Target, the regulator of nucleoside diphosphate kinase from Rubripirellula obstinata (possibly one domain of it): MLPDIITMNSTIELIDLDRDESETLTLVYPDEASSAEGKLSILSPLGSELLGRRVGESVTLHLLQRETRKRVQKVAFQPERVGAFNL
Starting antibody Fv, heavy then light chain: VH: QVQLQESGPGLVKPSETLSLTCTVSGGSIEKSFRSWIRQPPGKGLEWIGYILVFVLTEYNPSLKSRVTISVDTAKNQFSLNLNSVTAADTAVYYCARIGSPSENEKEGGPVVDVWGQGTPVTVSS VL: DIVMTQSPLSLPVTPGEPASMSCRSSQSLVNGDGYNLLDWYLQKPGQSPQLLIYLASKRFSGVSDRFSGSGSGTNFTLKISRVEAEDVGVYYCMQLFHLPFTFGPGTKVDIK

Modelled complex:
Amino acid sequence: MLPDIITMNSTIELIDLDRDESETLTLVYPDEASSAEGKLSILSPLGSELLGRRVGESVTLHLLQRETRKRVQKVAFQPERVGAFNL
Amino acid sequence: QVQLQESGPGLVKPSETLSLTCTVSGGSIEKSFRSWIRQPPGKGLEWIGYILVFVLTEYNPSLKSRVTISVDTAKNQFSLNLNSVTAADTAVYYCARIGSPSENEKEGGPVVDVWGQGTPVTVSS
Amino acid sequence: DIVMTQSPLSLPVTPGEPASMSCRSSQSLVNGDGYNLLDWYLQKPGQSPQLLIYLASKRFSGVSDRFSGSGSGTNFTLKISRVEAEDVGVYYCMQLFHLPFTFGPGTKVDIK
């Protein structure tokens, strides 16, 4: 039972399906947003589409009459109830 | 009521880097496309590029080799860096928001709905 | 790049009379949903541009109903039903259909 679903504070690797480029970001509440730290607000266009998605799923954003497609490549394992975590 | 304010030096020497910052008030910077547009003296407008942080960055091909637009979400600011400037880069520089006048993006077109007041930049020895 | 042209480049006007200007694009600006991705902006002397018309024909919030836009494809028109002194400035069309976004050269409206 590994977390493969994006929740708040998940760290996510996304691949841009049109450019074959990847980026790592963390989904956070708005007051924690920081571009320098890779922290994406849940209220942003991308952040709101990512919550609840699974590894392997794609999101499509319709922005300025254009489509932008990203795929969830990885969701970082959260250190919680399965023991052995010091983060 | 979103407001945009440009800041930066008004005079830059040839071959150096032009650096400008736009401060956003009244809105979250990562929700909308942020853009730079310039206007040489007595001339028309030129779109420089835009960014939607973490999603997409695009530049005018005429400037792409020299330009970087970046966002600092902690400061609610975005910036323009233009390298290796010449006299041809003398212009008033506007920061701007590209958005939609309708929440239904298919029924609203992209528009430049918010403009900063503009900051003049002269490239001169 | 989509080349935008405007005519006339200079438009002397008399207050109270109508005015008309045109914009032409080098390619169609109609998207897959039938919308024309063309805006009109006014830059009054010493000011930043301000949006007047979007999607070729829709007035932006707060814009006087004296302004109307029309046209489709590659040919677009902006009309002012009765010119006022505050309408002086440069009118730019802008296409937002293909990158890079491009502006026309402007029509300078001035009082005779």

Where does this antibody sit on its target? The site is a patch of strands and loops. Much of it is greasy: target Leu25, Leu40, Leu43, Pro45, Leu46, Leu61, Leu63 and Leu64. Around these lie polar and charged residues, among them target Ser34, Ser35, Ser44, Gln65, Arg19, Lys39, Arg66 and Lys70. The heavy chain does most of the work. Its Phe33, Phe54 and Val55 cover leucines, its Glu58 forms a salt bridge with target Arg19, and its Thr73 hydrogen-bonds around target Ser34 and Ser35. The light chain adds Asn31 and Leu37 at target Gln65, and Leu99 at target Arg66.

Residues are numbered straight along each chain. The structures and the shifts in binding described here all come from computer prediction, not from the lab. Each variant is compared with the template, the best design so far, and replaces it only if it ranks better.

Start with light His98 to Trp, in the third light-chain loop. His98 has no steady contact with the target, though target Arg66 is nearby. Would a large aromatic ring find something to hold? The variant ranks worse, and the template stays. The model settles on no trustworthy placement, so there are no new contacts to read. Trp is much bulkier than His, and the loop may simply lack room for it.

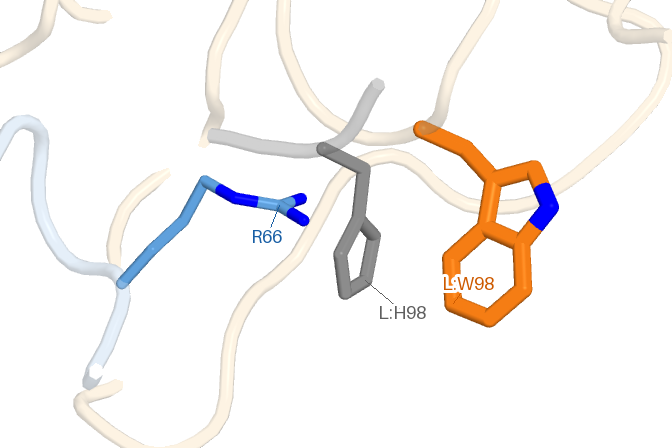
Light His98 to Trp beside target Arg66, with the old side chain in gray, the new one in orange and the target's residue in blue. Here and below, any dashes link polar atoms that lie close in one sampled model; the text counts only contacts that most of the models share.

What about a change of shape alone? Light Leu37 to Ile keeps size and greasiness but moves the branch point. Leu37 lies against target Gln65. Predicted affinity is about the same, so the template is kept. Ile37 rests on Gln65 just as Leu37 did, although a backbone hydrogen bond from heavy Gly108 to Gln65 disappears. Two side chains so alike in size and polarity probably serve equally well here.

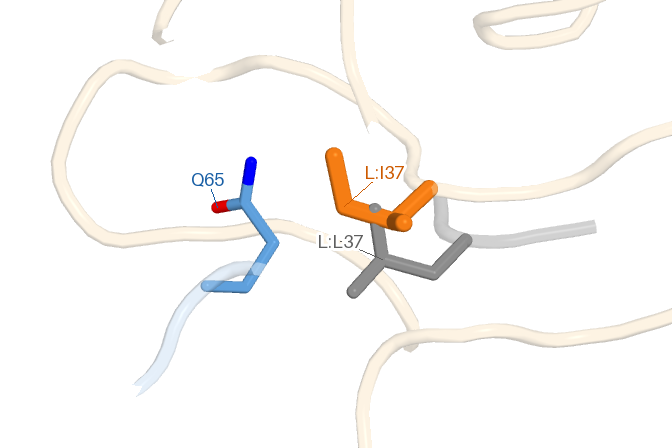
Light Leu37 to Ile, shown with target Gln65.

Now two edits together: heavy Phe33 to Leu and heavy Glu105 to Pro. Phe33 spreads over target Leu63 and Leu64, while Glu105, in the third heavy-chain loop, has no steady contact. Can a smaller greasy residue stand in for the ring while proline stiffens the loop? This variant is predicted to weaken binding, and the template is unchanged. No reliable placement emerges, so the contacts cannot say which edit matters. Leu covers less surface than Phe, and Pro restricts the backbone; either could contribute.

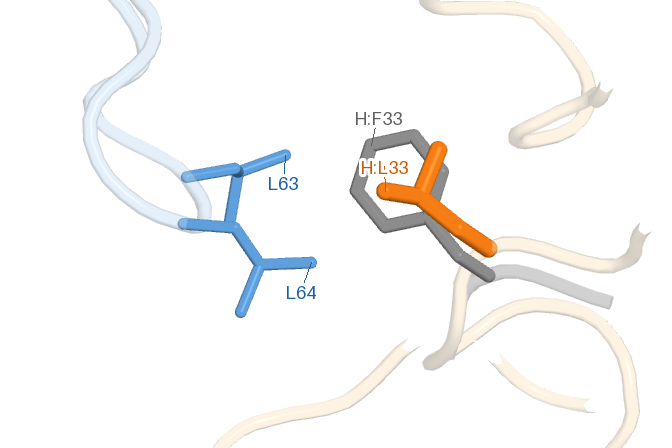
Heavy Phe33 to Leu, shown with target Leu63 and Leu64.

Light Leu99 sits against target Arg66, touching the greasy part of that long side chain. Does Ile do the same job? With Leu99 to Ile, the ranking hardly moves, and the template remains. Ile99 only grazes Arg66, but heavy Tyr50 picks up a hydrogen bond to the same arginine. The new bond may make up for the thinner packing.

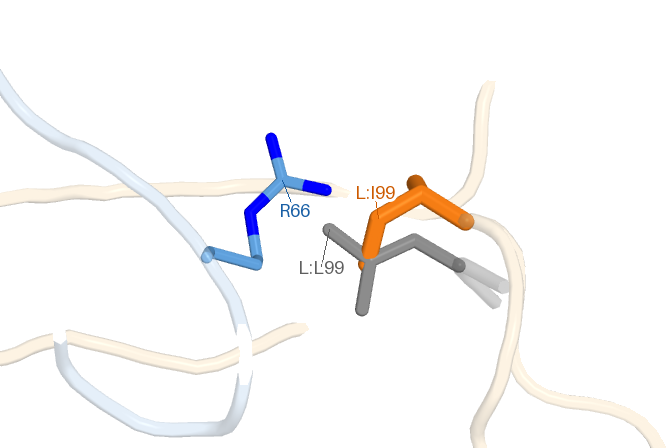
Light Leu99 to Ile, shown with target Arg66.

Consider a position with no side chain at all. Heavy Gly99, in the third heavy-chain loop, makes no steady contact, and the edit is Gly99 to Ile. Will the added bulk help or get in the way? The variant ranks better and becomes the new template. Ile99 makes light contact with target Leu64. A greasy side chain beside a leucine is a sensible match, and Ile also leaves the backbone less free than Gly does, but so slight a contact explains the gain only in part.

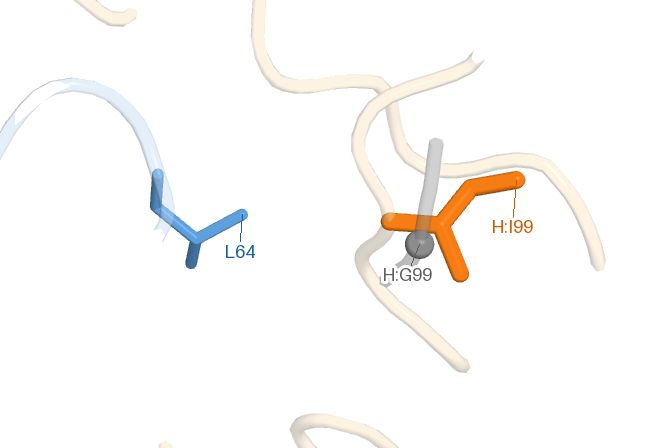
Heavy Gly99 to Ile, shown with target Leu64.

Heavy Phe33 to Leu returns on this template, now with heavy Pro110 to Leu. Phe33 covers target Leu63 and Leu64, and Pro110 also lies on Leu64. Could two flexible leucines grip this greasy surface as well? Predicted affinity decreases, and the template holds its place. The antibody shifts to a different pose, in which Leu33 and Leu110 both lean on target Leu43 instead. Losing the broad ring of Phe33 may loosen the original fit, but the two edits cannot be separated here.

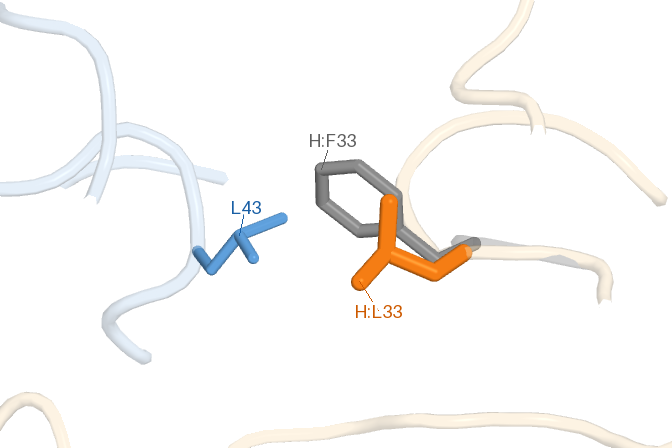
Heavy Phe33 to Leu near target Leu43, with the old binder laid onto the new pose.

Is the ring of heavy Tyr50 needed too? It packs against target Leu64, and the edit is Tyr50 to Ile, which removes both the ring and its hydroxyl. The variant comes out level with the template, which is retained. Ile50 still covers Leu64, and heavy Leu56 joins it there. In exchange, heavy Phe54 leaves target Lys39, heavy Ile98 leaves Leu64, and heavy Glu105 loses a backbone hydrogen bond to Gln65. A greasy side chain seems to be enough at this position, aromatic or not.

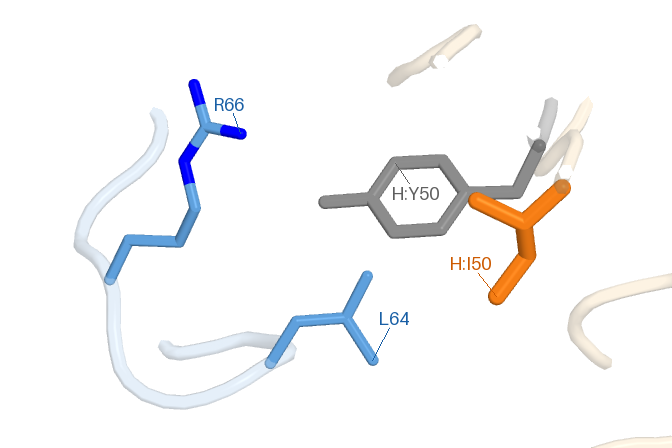
Heavy Tyr50 to Ile, shown with target Leu64 and Arg66.

Heavy Lys31, in the first heavy-chain loop, lays its long side chain over target Leu43. If it is cut back to a small polar residue, Lys31 to Ser, how much is lost? Almost nothing, by prediction: the variant ranks about the same, and the template carries on. Ser31 just brushes target Pro45, while heavy Glu58 gains contact with target Arg66. That gain may offset the shorter reach of Ser.

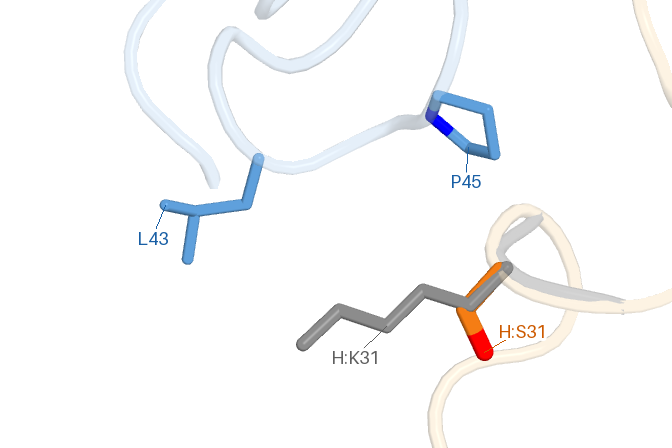
Heavy Lys31 to Ser, shown with target Leu43 and Pro45.

The next variant changes two residues in the third heavy-chain loop: Ile99 back to Gly, and Gly108 to Val. Ile99 lightly touches target Leu64, and Gly108 gives a backbone hydrogen bond to target Gln65. What happens when bulk moves from one to the other? The variant ranks worse, and the template keeps both residues. The model offers no dependable pose. Removing Ile99 undoes an edit that helped, and Val108 puts a side chain where there was none; the blame may fall on either or both.

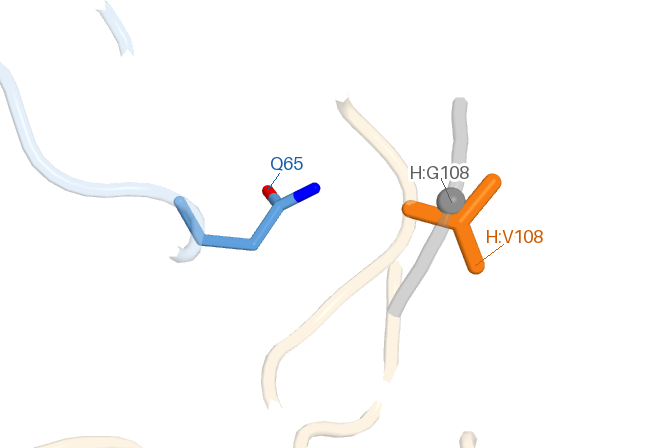
Heavy Gly108 to Val, shown with target Gln65.

Heavy Pro110 rests on target Leu64. Does it have to be proline? With Pro110 to Thr, predicted affinity shows no real change, so the template stands. Thr110 keeps to Leu64, although heavy Lys31 drops its contact with Leu43 and heavy Glu105 its backbone hydrogen bond to Gln65. Thr has a methyl group that can still meet a leucine, which may be all this spot asks for.

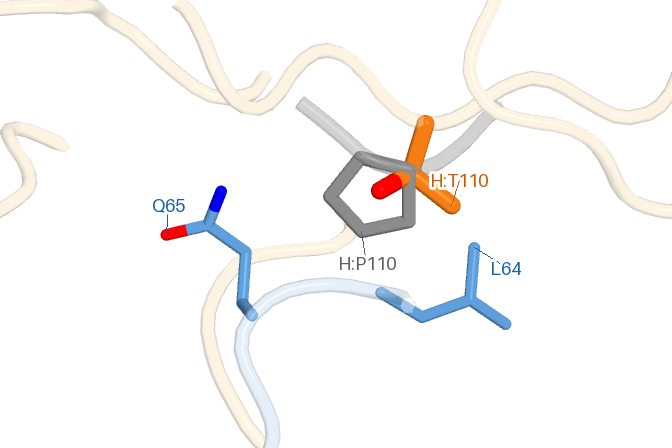
Heavy Pro110 to Thr, shown with target Leu64 and Gln65.

Can one positive charge replace another? Heavy Lys106 lightly touches target Gln65, and the edit is Lys106 to Arg. The variant is predicted to bind about as well as the template, which is not replaced. Arg106 now gives a backbone hydrogen bond to Gln65, but heavy Lys31 comes away from Leu43 and heavy Leu52 from Pro45. With the charge unchanged, gains and losses appear to cancel.

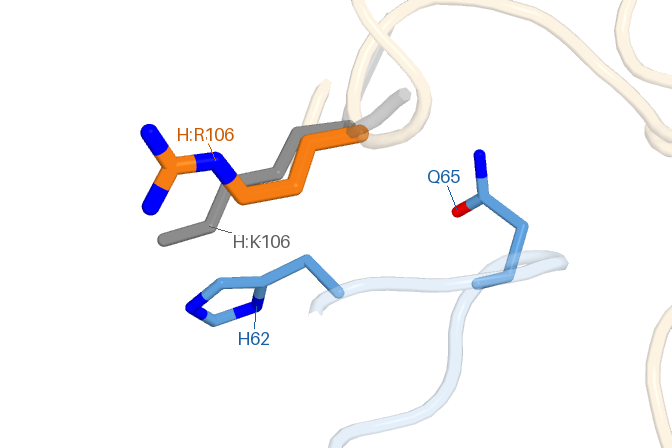
Heavy Lys106 to Arg, shown with target His62 and Gln65.

Light Phe101, in the third light-chain loop, has no steady contact with the target. The edit Phe101 to Tyr keeps the ring and adds a hydroxyl. Is so small a change worth anything? It is predicted to strengthen binding, and this variant becomes the template. Tyr101 makes faint contact with target Leu64, heavy Glu30 sits against target Ser44, and heavy Glu58 reaches target Arg66. The added polarity may suit this mixed surface, though the contacts alone hardly account for the gain.

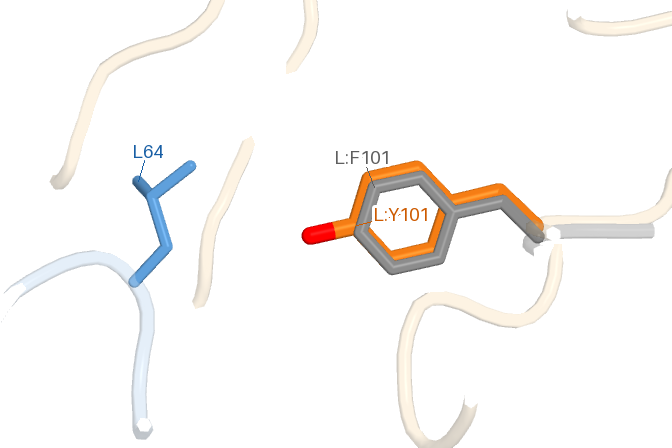
Light Phe101 to Tyr, shown with target Leu64.

Two edits now remove bulk: heavy Val53 to Ala and light Phe60 to Ala. Val53, in the second heavy-chain loop, only skims target Ser35, and Phe60 has no steady contact. Are these side chains dispensable? The variant ranks far worse, and the template is left as it was. No convincing pose survives. Both edits shrink greasy side chains that may help hold their loops in shape, but their effects cannot be told apart.

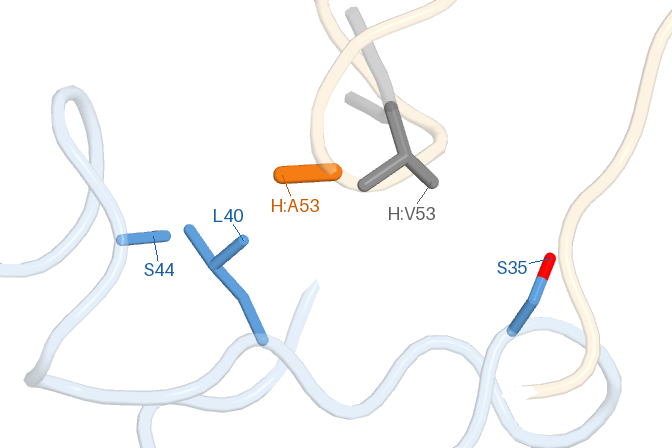
Heavy Val53 to Ala, shown with target Ser35, Leu40 and Ser44.

If Val53 can be made smaller, it can also be made larger. Heavy Val53 to Leu is the only edit here, and the old residue again just skims target Ser35. Does extra length help? No: predicted affinity decreases, and Val53 stays in the template. The antibody moves to another pose, with Leu53 against target Leu51. The longer side chain probably does not fit the original arrangement.

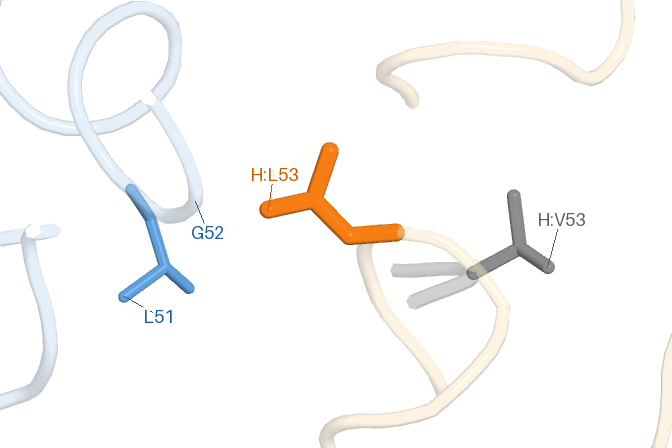
Heavy Val53 to Leu near target Leu51 and Gly52, with the old binder laid onto the new pose.

Next, heavy Glu30 to Trp is paired with heavy Ile98 to Thr. Glu30 packs on target Ser41 and Ser44, and Ile98 on target Leu64. One edit swaps a charge for a wide aromatic ring, and the other makes a greasy residue more polar. Where does the balance fall? The variant ranks better and is the template from here on. Trp30 spreads over target Ala33, Ser34, Leu40 and Ser44, while Thr98 holds on to Leu64. Heavy Thr73 gains a hydrogen bond to target Ser35, and heavy Glu58 leaves Arg66. The broad ring of Trp is a likely source of the gain, but the pair was only tried together.

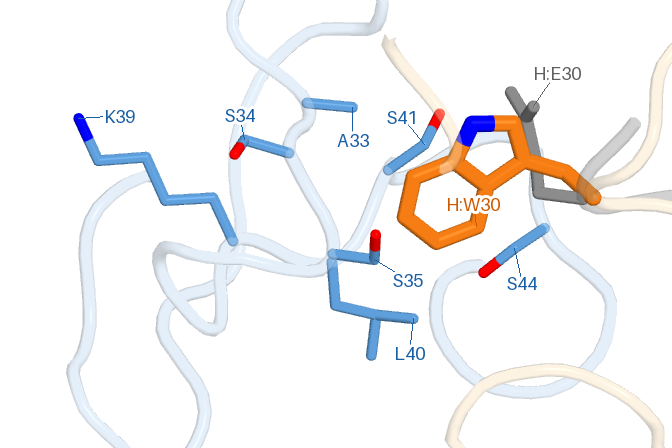
Heavy Glu30 to Trp, shown with target Ala33, Ser34, Ser35, Lys39, Leu40, Ser41 and Ser44.

Heavy Leu56 to Val comes with light Phe97 to Leu, so both greasy side chains get smaller. Leu56 lightly touches target Arg19, Arg66 and Thr68, and Phe97 has no steady contact. Is this a loss of useful surface? Quite the reverse: the variant is predicted to strengthen binding, and it takes over as template. Val56 still grazes Arg19 and Thr68, and Leu97 now brushes Arg66. Heavy Val55 moves from target Leu46 to Thr68, and heavy Glu58 gives up a salt bridge with Arg66. Smaller side chains may fit better at this crowded edge, but the contacts are mixed and credit belongs to the pair.

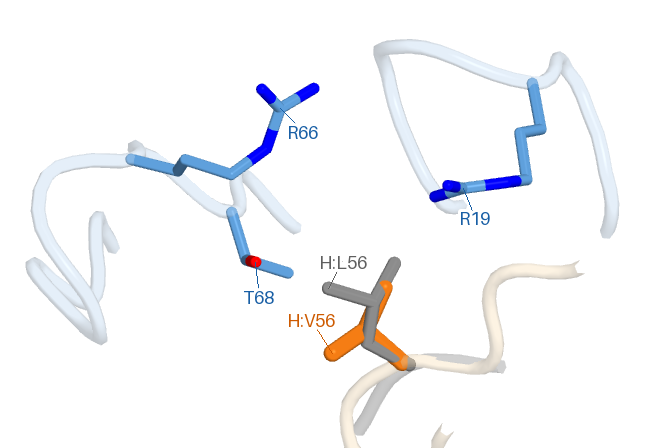
Heavy Leu56 to Val, shown with target Arg19, Arg66 and Thr68.

Heavy Lys31 to Ser made little difference earlier. Is that still so on a changed template, where Lys31 lightly touches both target Leu43 and Pro45? This time the variant ranks worse, and Lys31 stays. Ser31 keeps only the faint touch on Pro45, though heavy Val55 regains target Leu46. The shorter side chain gives up Leu43, but it did so before without harm, so the contacts do not fully explain the difference.

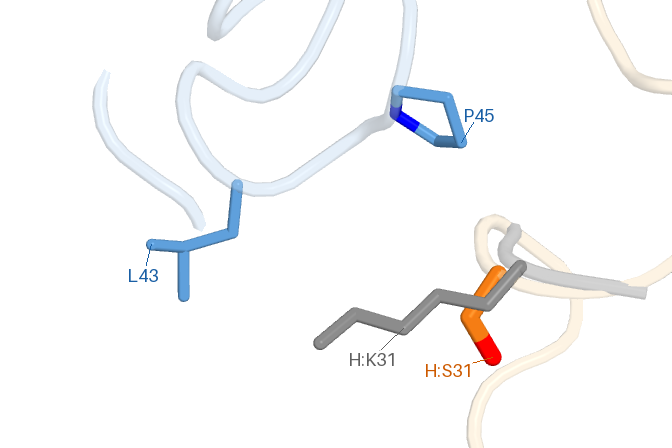
Heavy Lys31 to Ser on the later template, shown with target Leu43 and Pro45.

The template that remains is the overall best, predicted to bind far better than the start. It carries heavy Glu30 to Trp, Leu56 to Val, Ile98 to Thr and Gly99 to Ile, with light Phe97 to Leu and Phe101 to Tyr.

Final design, heavy then light chain: VH: QVQLQESGPGLVKPSETLSLTCTVSGGSIWKSFRSWIRQPPGKGLEWIGYILVFVVTEYNPSLKSRVTISVDTAKNQFSLNLNSVTAADTAVYYCARTISPSENEKEGGPVVDVWGQGTPVTVSS VL: DIVMTQSPLSLPVTPGEPASMSCRSSQSLVNGDGYNLLDWYLQKPGQSPQLLIYLASKRFSGVSDRFSGSGSGTNFTLKISRVEAEDVGVYYCMQLLHLPYTFGPGTKVDIK

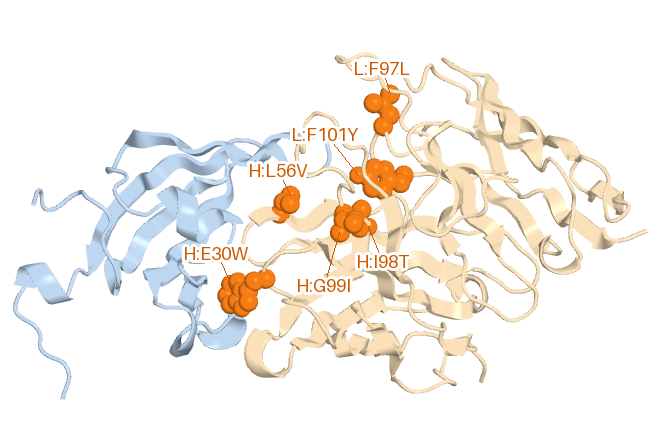
The whole final complex, with the target in pale blue, the binder in pale orange and the side chains that differ from the start as orange spheres.

So what does this target want from a binder? The predictions, only moderately confident about the final interface, favor broad greasy cover over the leucines. Heavy Phe33 on target Leu63 and Leu64, and heavy Phe54 on Leu25 and Leu40, carry much of it. Both variants that shortened Phe33 to Leu did worse, though each had a second edit, so keeping an aromatic ring there is the safer choice. At heavy position 30, a large aromatic ring over Ala33 and Leu40 looks better than an acid, with the reservation that Thr98 arrived alongside it.

Around target Leu64 the demands are looser. Heavy position 50 accepts Tyr or Ile, and position 110 accepts Pro or Thr. Heavy position 99 gains from Ile over Gly. Light position 101 favors Tyr over Phe.

At the polar rim, the final model keeps an acid, heavy Glu58, in a salt bridge with target Arg19, a small hydroxyl residue, heavy Thr73, at Ser35, and backbone hydrogen bonds from the third heavy-chain loop to Gln65. None of these side chains was varied directly, so their importance is inferred from their contacts. Light positions 37 and 99 need a medium-sized greasy residue, and Leu or Ile will do.

What is best avoided? Changing heavy Val53, above all: Leu ranked worse, and Ala, paired with another edit, far worse. A bulky Trp at light position 98 is also disfavored. And a neutral edit should be tested again once the template changes, as heavy Lys31 shows.